The target was a SnoaL-like domain-containing protein from Xanthobacteraceae.

Target sequence: MDNATIISQLYESFARGDVTAVLERLDPAVEWFEAEGYPAVGGRHVGHAGVVEALSRVAADWDQLALIPDRFVAQDNCVIVLGVVSGSYRASRKSFRSRFAHEWLLRNGLVTLWRAHLDTALVREATTG

Starting minibinder sequence: MGMSIEELRRLIKKLIRMLKENRDKFSPSRKKFIKSLIRFLVKKLVKKTGDPELYPIVEKLIA

A model of the two together, with the target as the first chain:
């Protein structure tokens, strides 16, 4: 199974709430980079523990999170995914919608790095009020 | 994989508490997402402790 197919299947798993399938694709020492300006979770998270903590905090704070990929670009051990992410902040009930870029690095079919880029100003605006 | 028993227990307890404290406020899909995180961690904990009775105990708590 090539890297682009592996990553495409992860977005399908996220969409149906099957996070176990996603976590099982992550190397035990994975580096998981939420966009630096993302409230509460921005920055580097390491290993399965770090990823679970980041995902749990996002799930606690945000409703109706949707990741809709629309382009996959694969080269060597890297897959770049472009798309739209949206969500509603639970406390303010405000929503955001942003284009995203995700960098995925793989080795032997396991994810060693994930890094997110999006418009964190839009995300932060959703947390006000 | 690289998580200690103590770390697994801590995260499982935290996530169960999150579900219980927000049971009426979380959407069905958000509950499913959090339950999936819990089930991943329980699987690892059972492997490390050899205690499969954790499965039904946790499923009852997150039902």
């Amino acid at each position: 199974m090539d890297n682009a197919t592996i990553i495409s299947q992860l977005y399908e798993s996220f969409a149906r709430g099957d996070v176990t399938a996603v976590l099982e694709r992550l190397d035990p020492a994975v580096e998981w980079f939420e966009a630096e300006g993302y409230p509460a979770v921005g920055g580097r998270h390491v290993g399965h523990a770090g990823v679970v903590e980041a995902l749990s905090r996002v799930a606690a704070d945000w409703d109706q999170l949707a990741l809709i990929p629309d382009r996959f670009v694969a080269q060597d051990n890297c897959v770049i995914v472009l798309g739209v992410v949206s969500g509603s902040y639970r406390a303010s009930r405000k929503s955001f919608r942003s284009r995203f870029a995700h960098e995925w690095l793989l080795r032997n079919g396991l994810v060693t790095l994930w890094r997110a880029h999006l418009d964190t100003a839009l995300v932060r605006e959703a947390t006000t009020g | 994989m690289g998580m200690s028993i103590e770390e697994l227990r801590r995260l499982i307890k935290k996530l169960i508490r999150m579900l219980k404290e927000n049971r009426d406020k979380f959407s069905p899909s958000r509950k499913k997402f959090i339950k999936s995180l819990i089930r991943f961690l329980v699987k690892k904990l059972v492997k490390k402790t050899g205690d499969p009775e954790l499965y039904p105990i946790v499923e009852k708590l997150i039902a």

All complexes were modeled, and all binding outcomes were predictions rather than measurements.

## Candidate 1: F33->M

Binder F33, in helix 2, rested against target F14, V19, L55 and A59. The F33->M mutant was classified as affinity-neutral in the prediction, so the starting design remained the running best. Methionine reached the same residues, although binder S36 lost its packing against target V19. A flexible hydrophobic chain could apparently stand in for the ring.

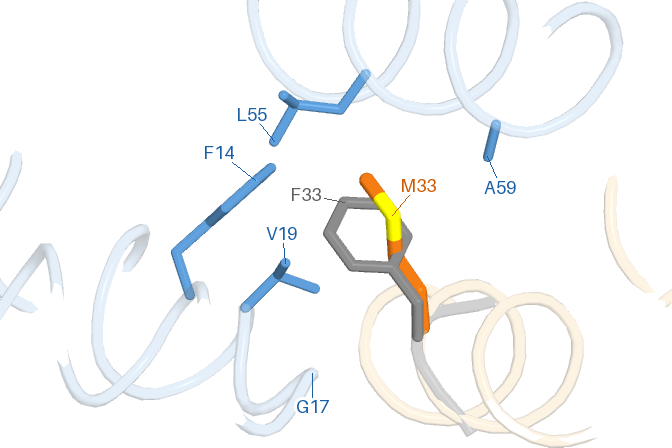
F33->M beside target F14, V19, L55 and A59, with the old side chain gray, the new one orange and target residues blue. In every panel, a dashed line is a polar contact in that particular model; the text goes by what most predictions agree on, which may be fewer bonds.

## Candidate 2: M3->L

Binder loop residue M3 lay against target H48 and A49. For binding to the target, M3->L was computed to be unfavorable. Leucine kept A49 but lost H48, perhaps because its branched chain lacked methionine's reach.

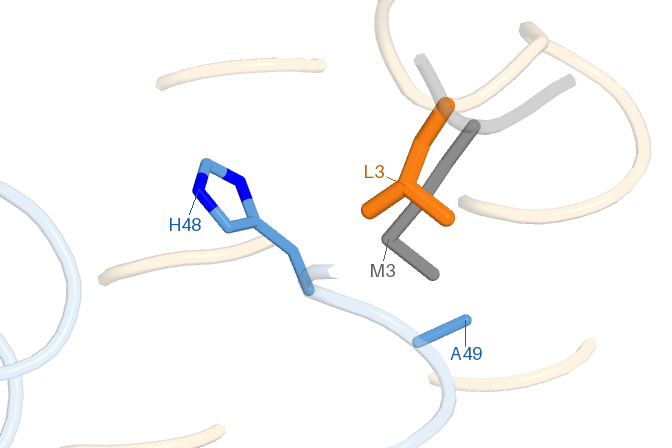
M3->L with target H48 and A49.

## Candidate 3: L11->Y

In binder helix 1, L11 touched target A49 and E53. With L11->Y present, the binder's hold was predicted to loosen. Tyrosine hydrogen-bonded to E53 but gave up A49, and binder L37 lost contact with target S56. The new bond probably could not offset the bulky ring's poorer fit.

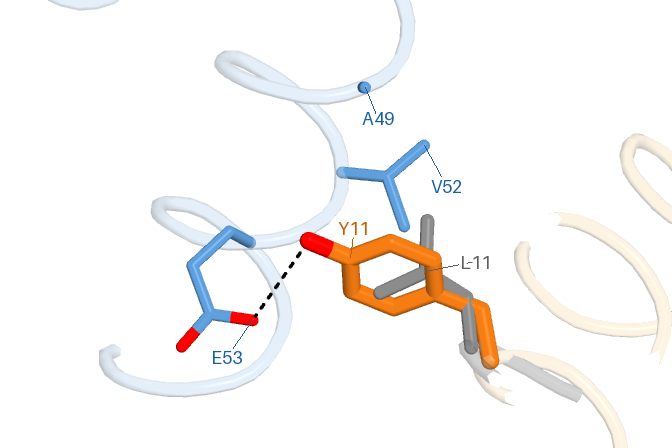
L11->Y near target A49, V52 and E53.

## Candidate 4: M1->H

The binder's first residue, M1, only grazed target P28. Binding was modeled for M1->H, which neither helped nor hurt. Histidine made equally faint contact, suggesting that little depended on this side chain.

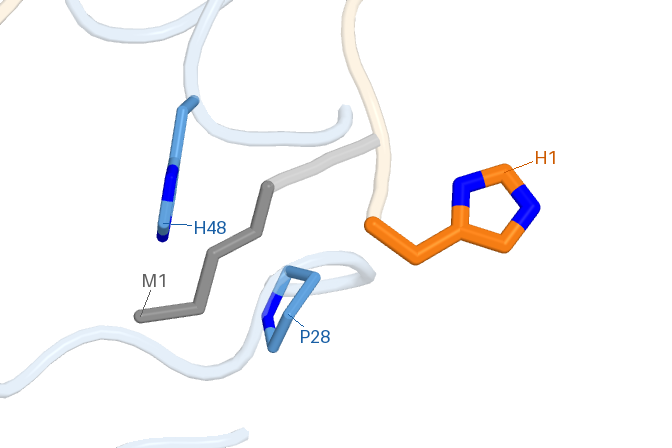
M1->H with target P28 and H48.

## Candidate 5: F26->V

Binder F26, in the loop between helices 1 and 2, leaned on target R90. With F26->V, predicted binding stayed about level, and the substitution was not kept. Valine scarcely reached R90. Binder R30 lost its salt bridge to target D63, while binder S27 gained a hydrogen bond to D63, and packing shifted elsewhere. These gains and losses may have canceled out.

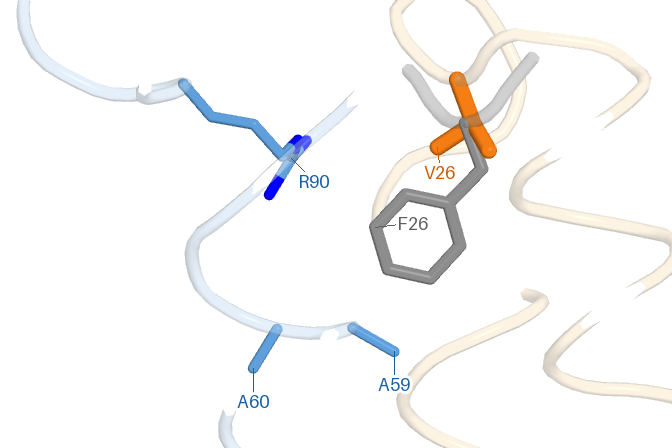
F26->V near target A59, A60 and R90.

## Candidate 6: N22->E

Binder N22, in helix 1, hydrogen-bonded to target R90. The computed effect of N22->E was a looser hold. Glutamate might have been expected to pair with the positive arginine, yet it made no lasting target contact. The geometry of asparagine's shorter amide seemingly mattered more than opposite charge.

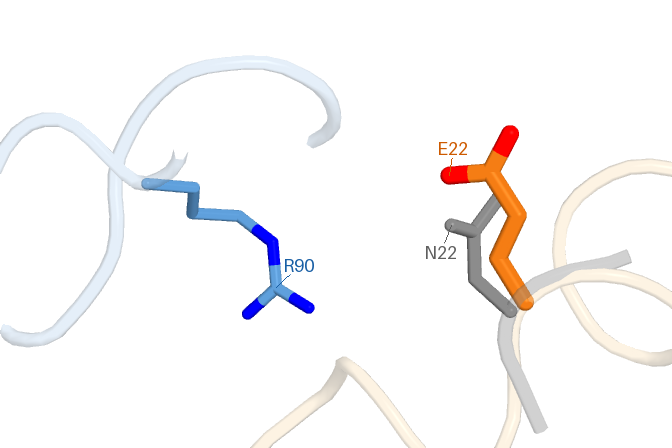
N22->E with target R90.

## Candidate 7: F40->Y

In binder helix 2, F40 sat among target T20, L23, E24 and H48. The prediction classed the F40->Y mutant as affinity-reducing. Tyrosine formed a hydrogen bond to H48 but lost the packing against it and E24. Binder K32 and S36 also lost their bonds to the backbone of target R16 and V19, respectively. Making room for the hydroxyl may have unsettled the helix.

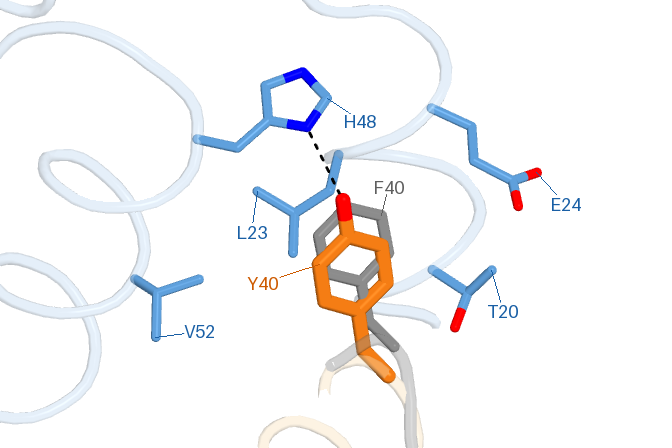
F40->Y among target T20, L23, E24 and H48.

## Candidate 8: M1->L

M1->L put a branched hydrophobic residue where binder M1 brushed target P28. It had no clear effect on modeled binding. Leucine also only skimmed P28, probably too lightly to matter.

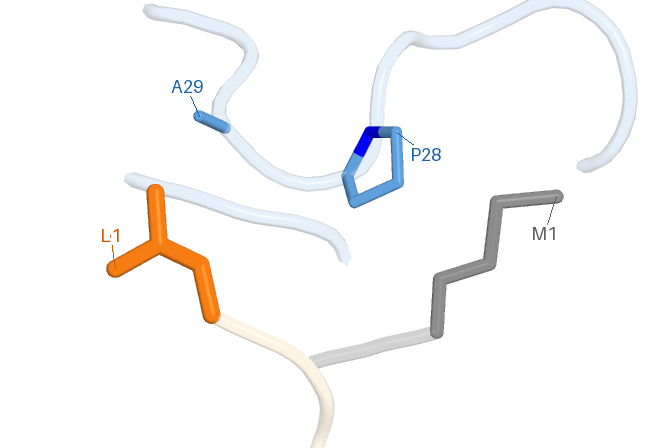
M1->L near target P28 and A29, with the old binder laid onto the new pose.

## Candidate 9: L15->M

Binder L15, in helix 1, made only glancing contact with target V52 and S56. Once L15->M was present, the hold was expected to loosen, leaving the starting design as the running best. Methionine did settle against S56, so the contacts alone did not explain the decline. A longer nonpolar chain may have been a poor partner for the serine hydroxyl.

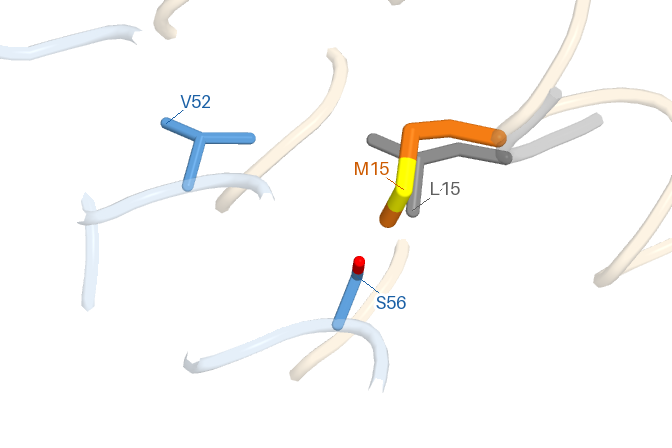
L15->M with target V52 and S56.

## Candidate 10: L15->N

L15->N placed a polar amide where the same binder leucine skirted target V52 and S56. When binding was computed, the substitution helped, and this candidate became the running best. Asparagine hydrogen-bonded to S56. The likely benefit was a polar partner for that hydroxyl, which neither leucine nor methionine had supplied.

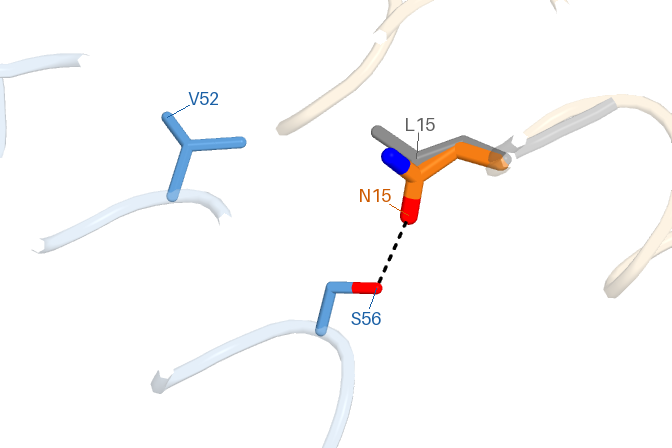
L15->N with target V52 and S56.

## Candidate 11: R30->K

Binder R30, in helix 2, hydrogen-bonded to the backbone of target A59 and W62, touched A59 and D63, and formed a salt bridge with D63. It also lay near the target's positive R90. With R30->K, predicted binding went up, and K30 joined N15 in the running best.

Lysine retained all these interactions, while binder L37 lost contact with target S56, so the contacts offered no clear explanation. Possibly the smaller charged group fitted this site more easily.

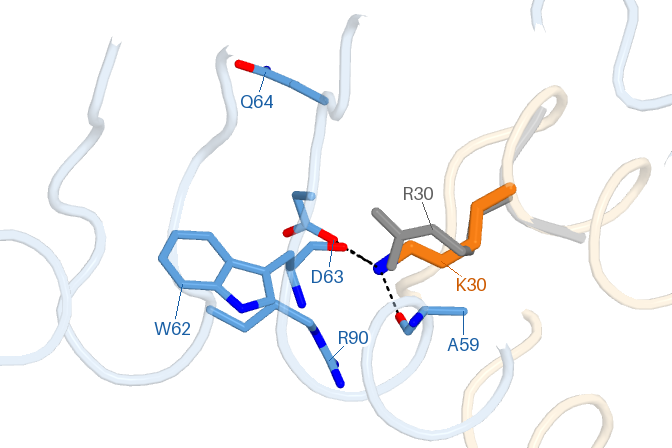
R30->K among target A59, W62, D63 and R90.

## Candidate 12: M1->H

In the new running best, binder M1 rested against target P28. Here M1->H left the modeled hold neither tighter nor looser, and was not kept. Histidine touched both target P28 and A29, but extra contact at a presumably mobile chain end seemed worth little.

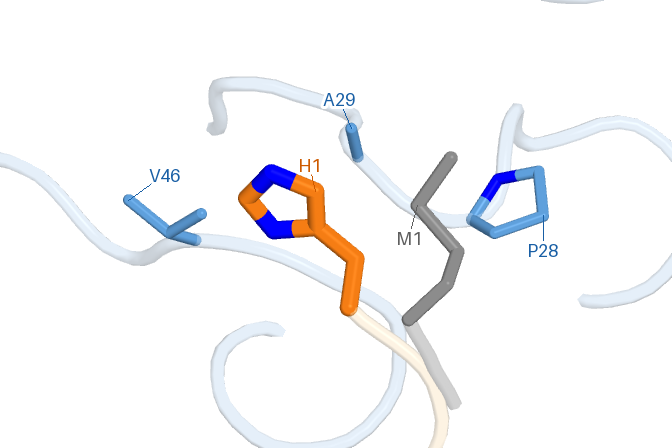
M1->H near target P28, A29 and V46.

## Candidate 13: F33->M

Binder F33 still met target F14, V19, L55 and A59. Alongside binder N15 and K30, the F33->M mutant was predicted to be affinity-neutral, and phenylalanine stayed. This time methionine kept only V19 and A59, suggesting that the patch tolerated some variation in hydrophobic coverage.

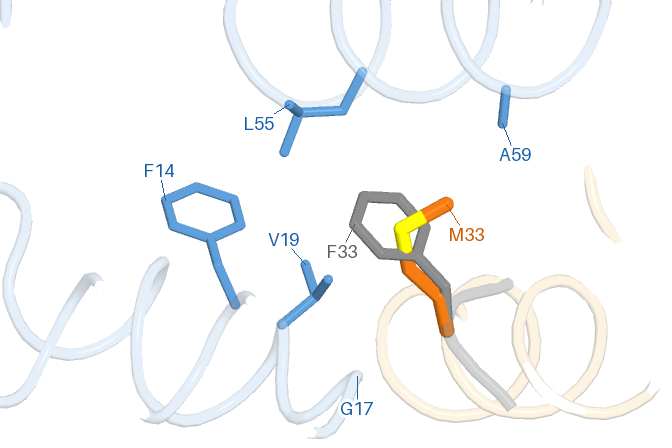
F33->M beside target F14, V19, L55 and A59.

## Candidate 14: V58->S

Binder V58, in helix 3, had no persistent contact with the target. V58->S showed no appreciable effect on computed binding and was left behind. Serine likewise stayed clear of the target, the likely reason that its polarity made little difference.

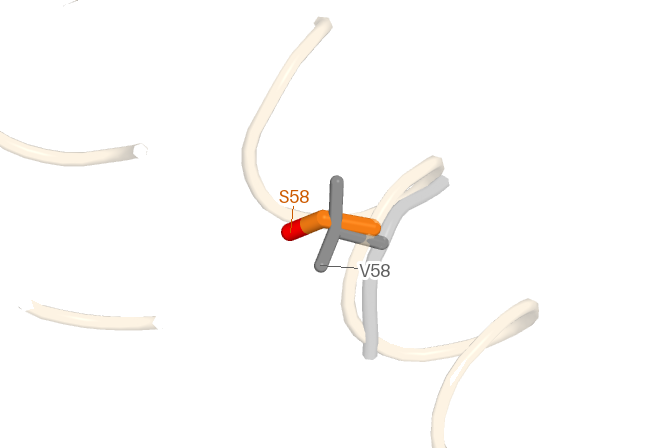
V58->S, with no target residue close enough to be drawn.

## Candidate 15: L37->F

In the running best, binder L37 of helix 2 nestled against target V52. With L37->F in place, the hold was predicted to loosen greatly. Phenylalanine contacted target V19, L55 and S56 instead. Binder N15 lost its hydrogen bond to S56, binder L11 lost V52, and binder F33 traded target L55 for G17. The larger ring probably crowded its neighbors out of useful positions.

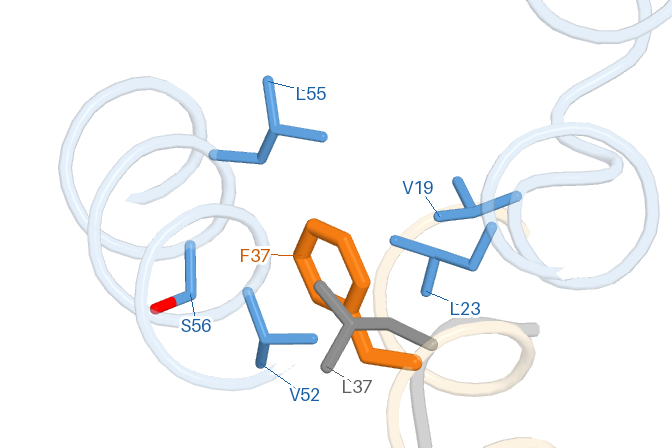
L37->F among target V19, V52, L55 and S56.

## Candidate 16: M18->L

Binder M18, in helix 1, lay against target A60. In the modeled complex, M18->L neither helped nor hurt binding, so methionine was retained. Leucine kept A60, while binder L37 and K44 gained contacts with target S56 and H48, respectively. Either hydrophobic side chain appeared sufficient to cover the small alanine.

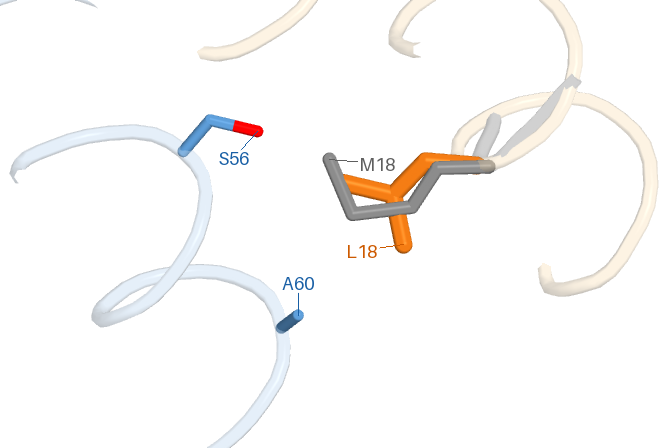
M18->L with target S56 and A60.

## Candidate 17: S36->T

Binder S36, in helix 2, touched target V19 and hydrogen-bonded to the backbone of V19 and T20, as well as to the T20 side chain. With S36->T, predicted binding fell sharply. Threonine still touched V19 but made none of those bonds. Binder K32 also lost its bond to target R16, and binder F40 lost target E24 and H48. Although threonine preserved the hydroxyl, its extra methyl group probably blocked the close approach that this network needed.

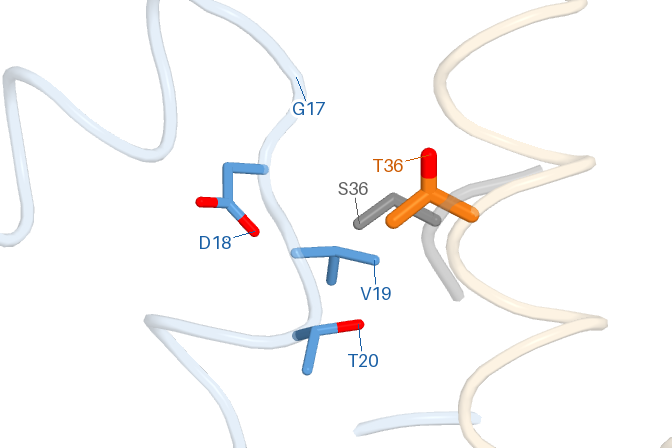
S36->T beside target G17, D18, V19 and T20.

## Candidate 18: M1->S

M1->S shortened the binder side chain that lay against target P28. The computed hold was neither tighter nor looser, and the running best stood. Serine made no stable target contact, again implying that the P28 contact was dispensable.

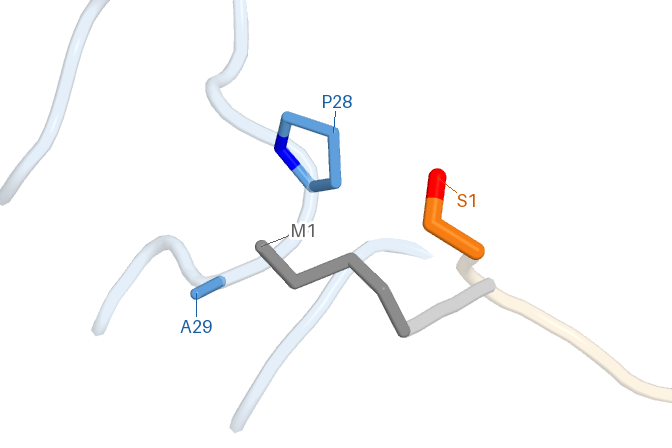
M1->S near target P28 and A29.

## What the predictions favored

The overall best design carried L15->N + R30->K. Its interface was modeled with confidence, and its predicted binding was far better than that of the starting design.

Final sequence: MGMSIEELRRLIKKNIRMLKENRDKFSPSKKKFIKSLIRFLVKKLVKKTGDPELYPIVEKLIA

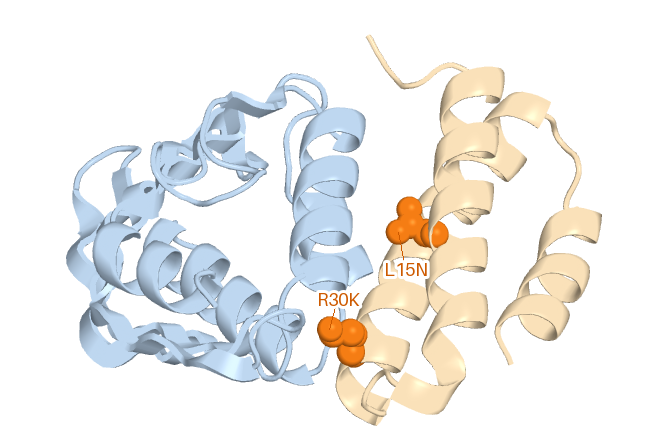
The final complex, with the target pale blue, the binder pale orange and the side chains from L15->N + R30->K as orange spheres.

The predictions favored a close fit along binder helix 2. This meant a small serine at 36 bonding to target V19 and T20, leucine at 37 against target V52, and phenylalanine at 40 among target T20, L23, E24 and H48. Binder position 33 accepted either phenylalanine or methionine on its hydrophobic patch, while position 30 did better with lysine than arginine beside target D63.

In binder helix 1, neutral amides were preferred at 15 and 22, hydrogen-bonding to target S56 and R90. Binder L11 and the nearby M3 supplied hydrophobic cover around target A49. Binder positions 1, 18, 26 and 58 tolerated the substitutions tried, without clear gain.

Above all, the predictions argued against added bulk at binder positions 36 and 37. They also disfavored tyrosine at 11 or 40, leucine at 3, methionine at 15 and glutamate at 22.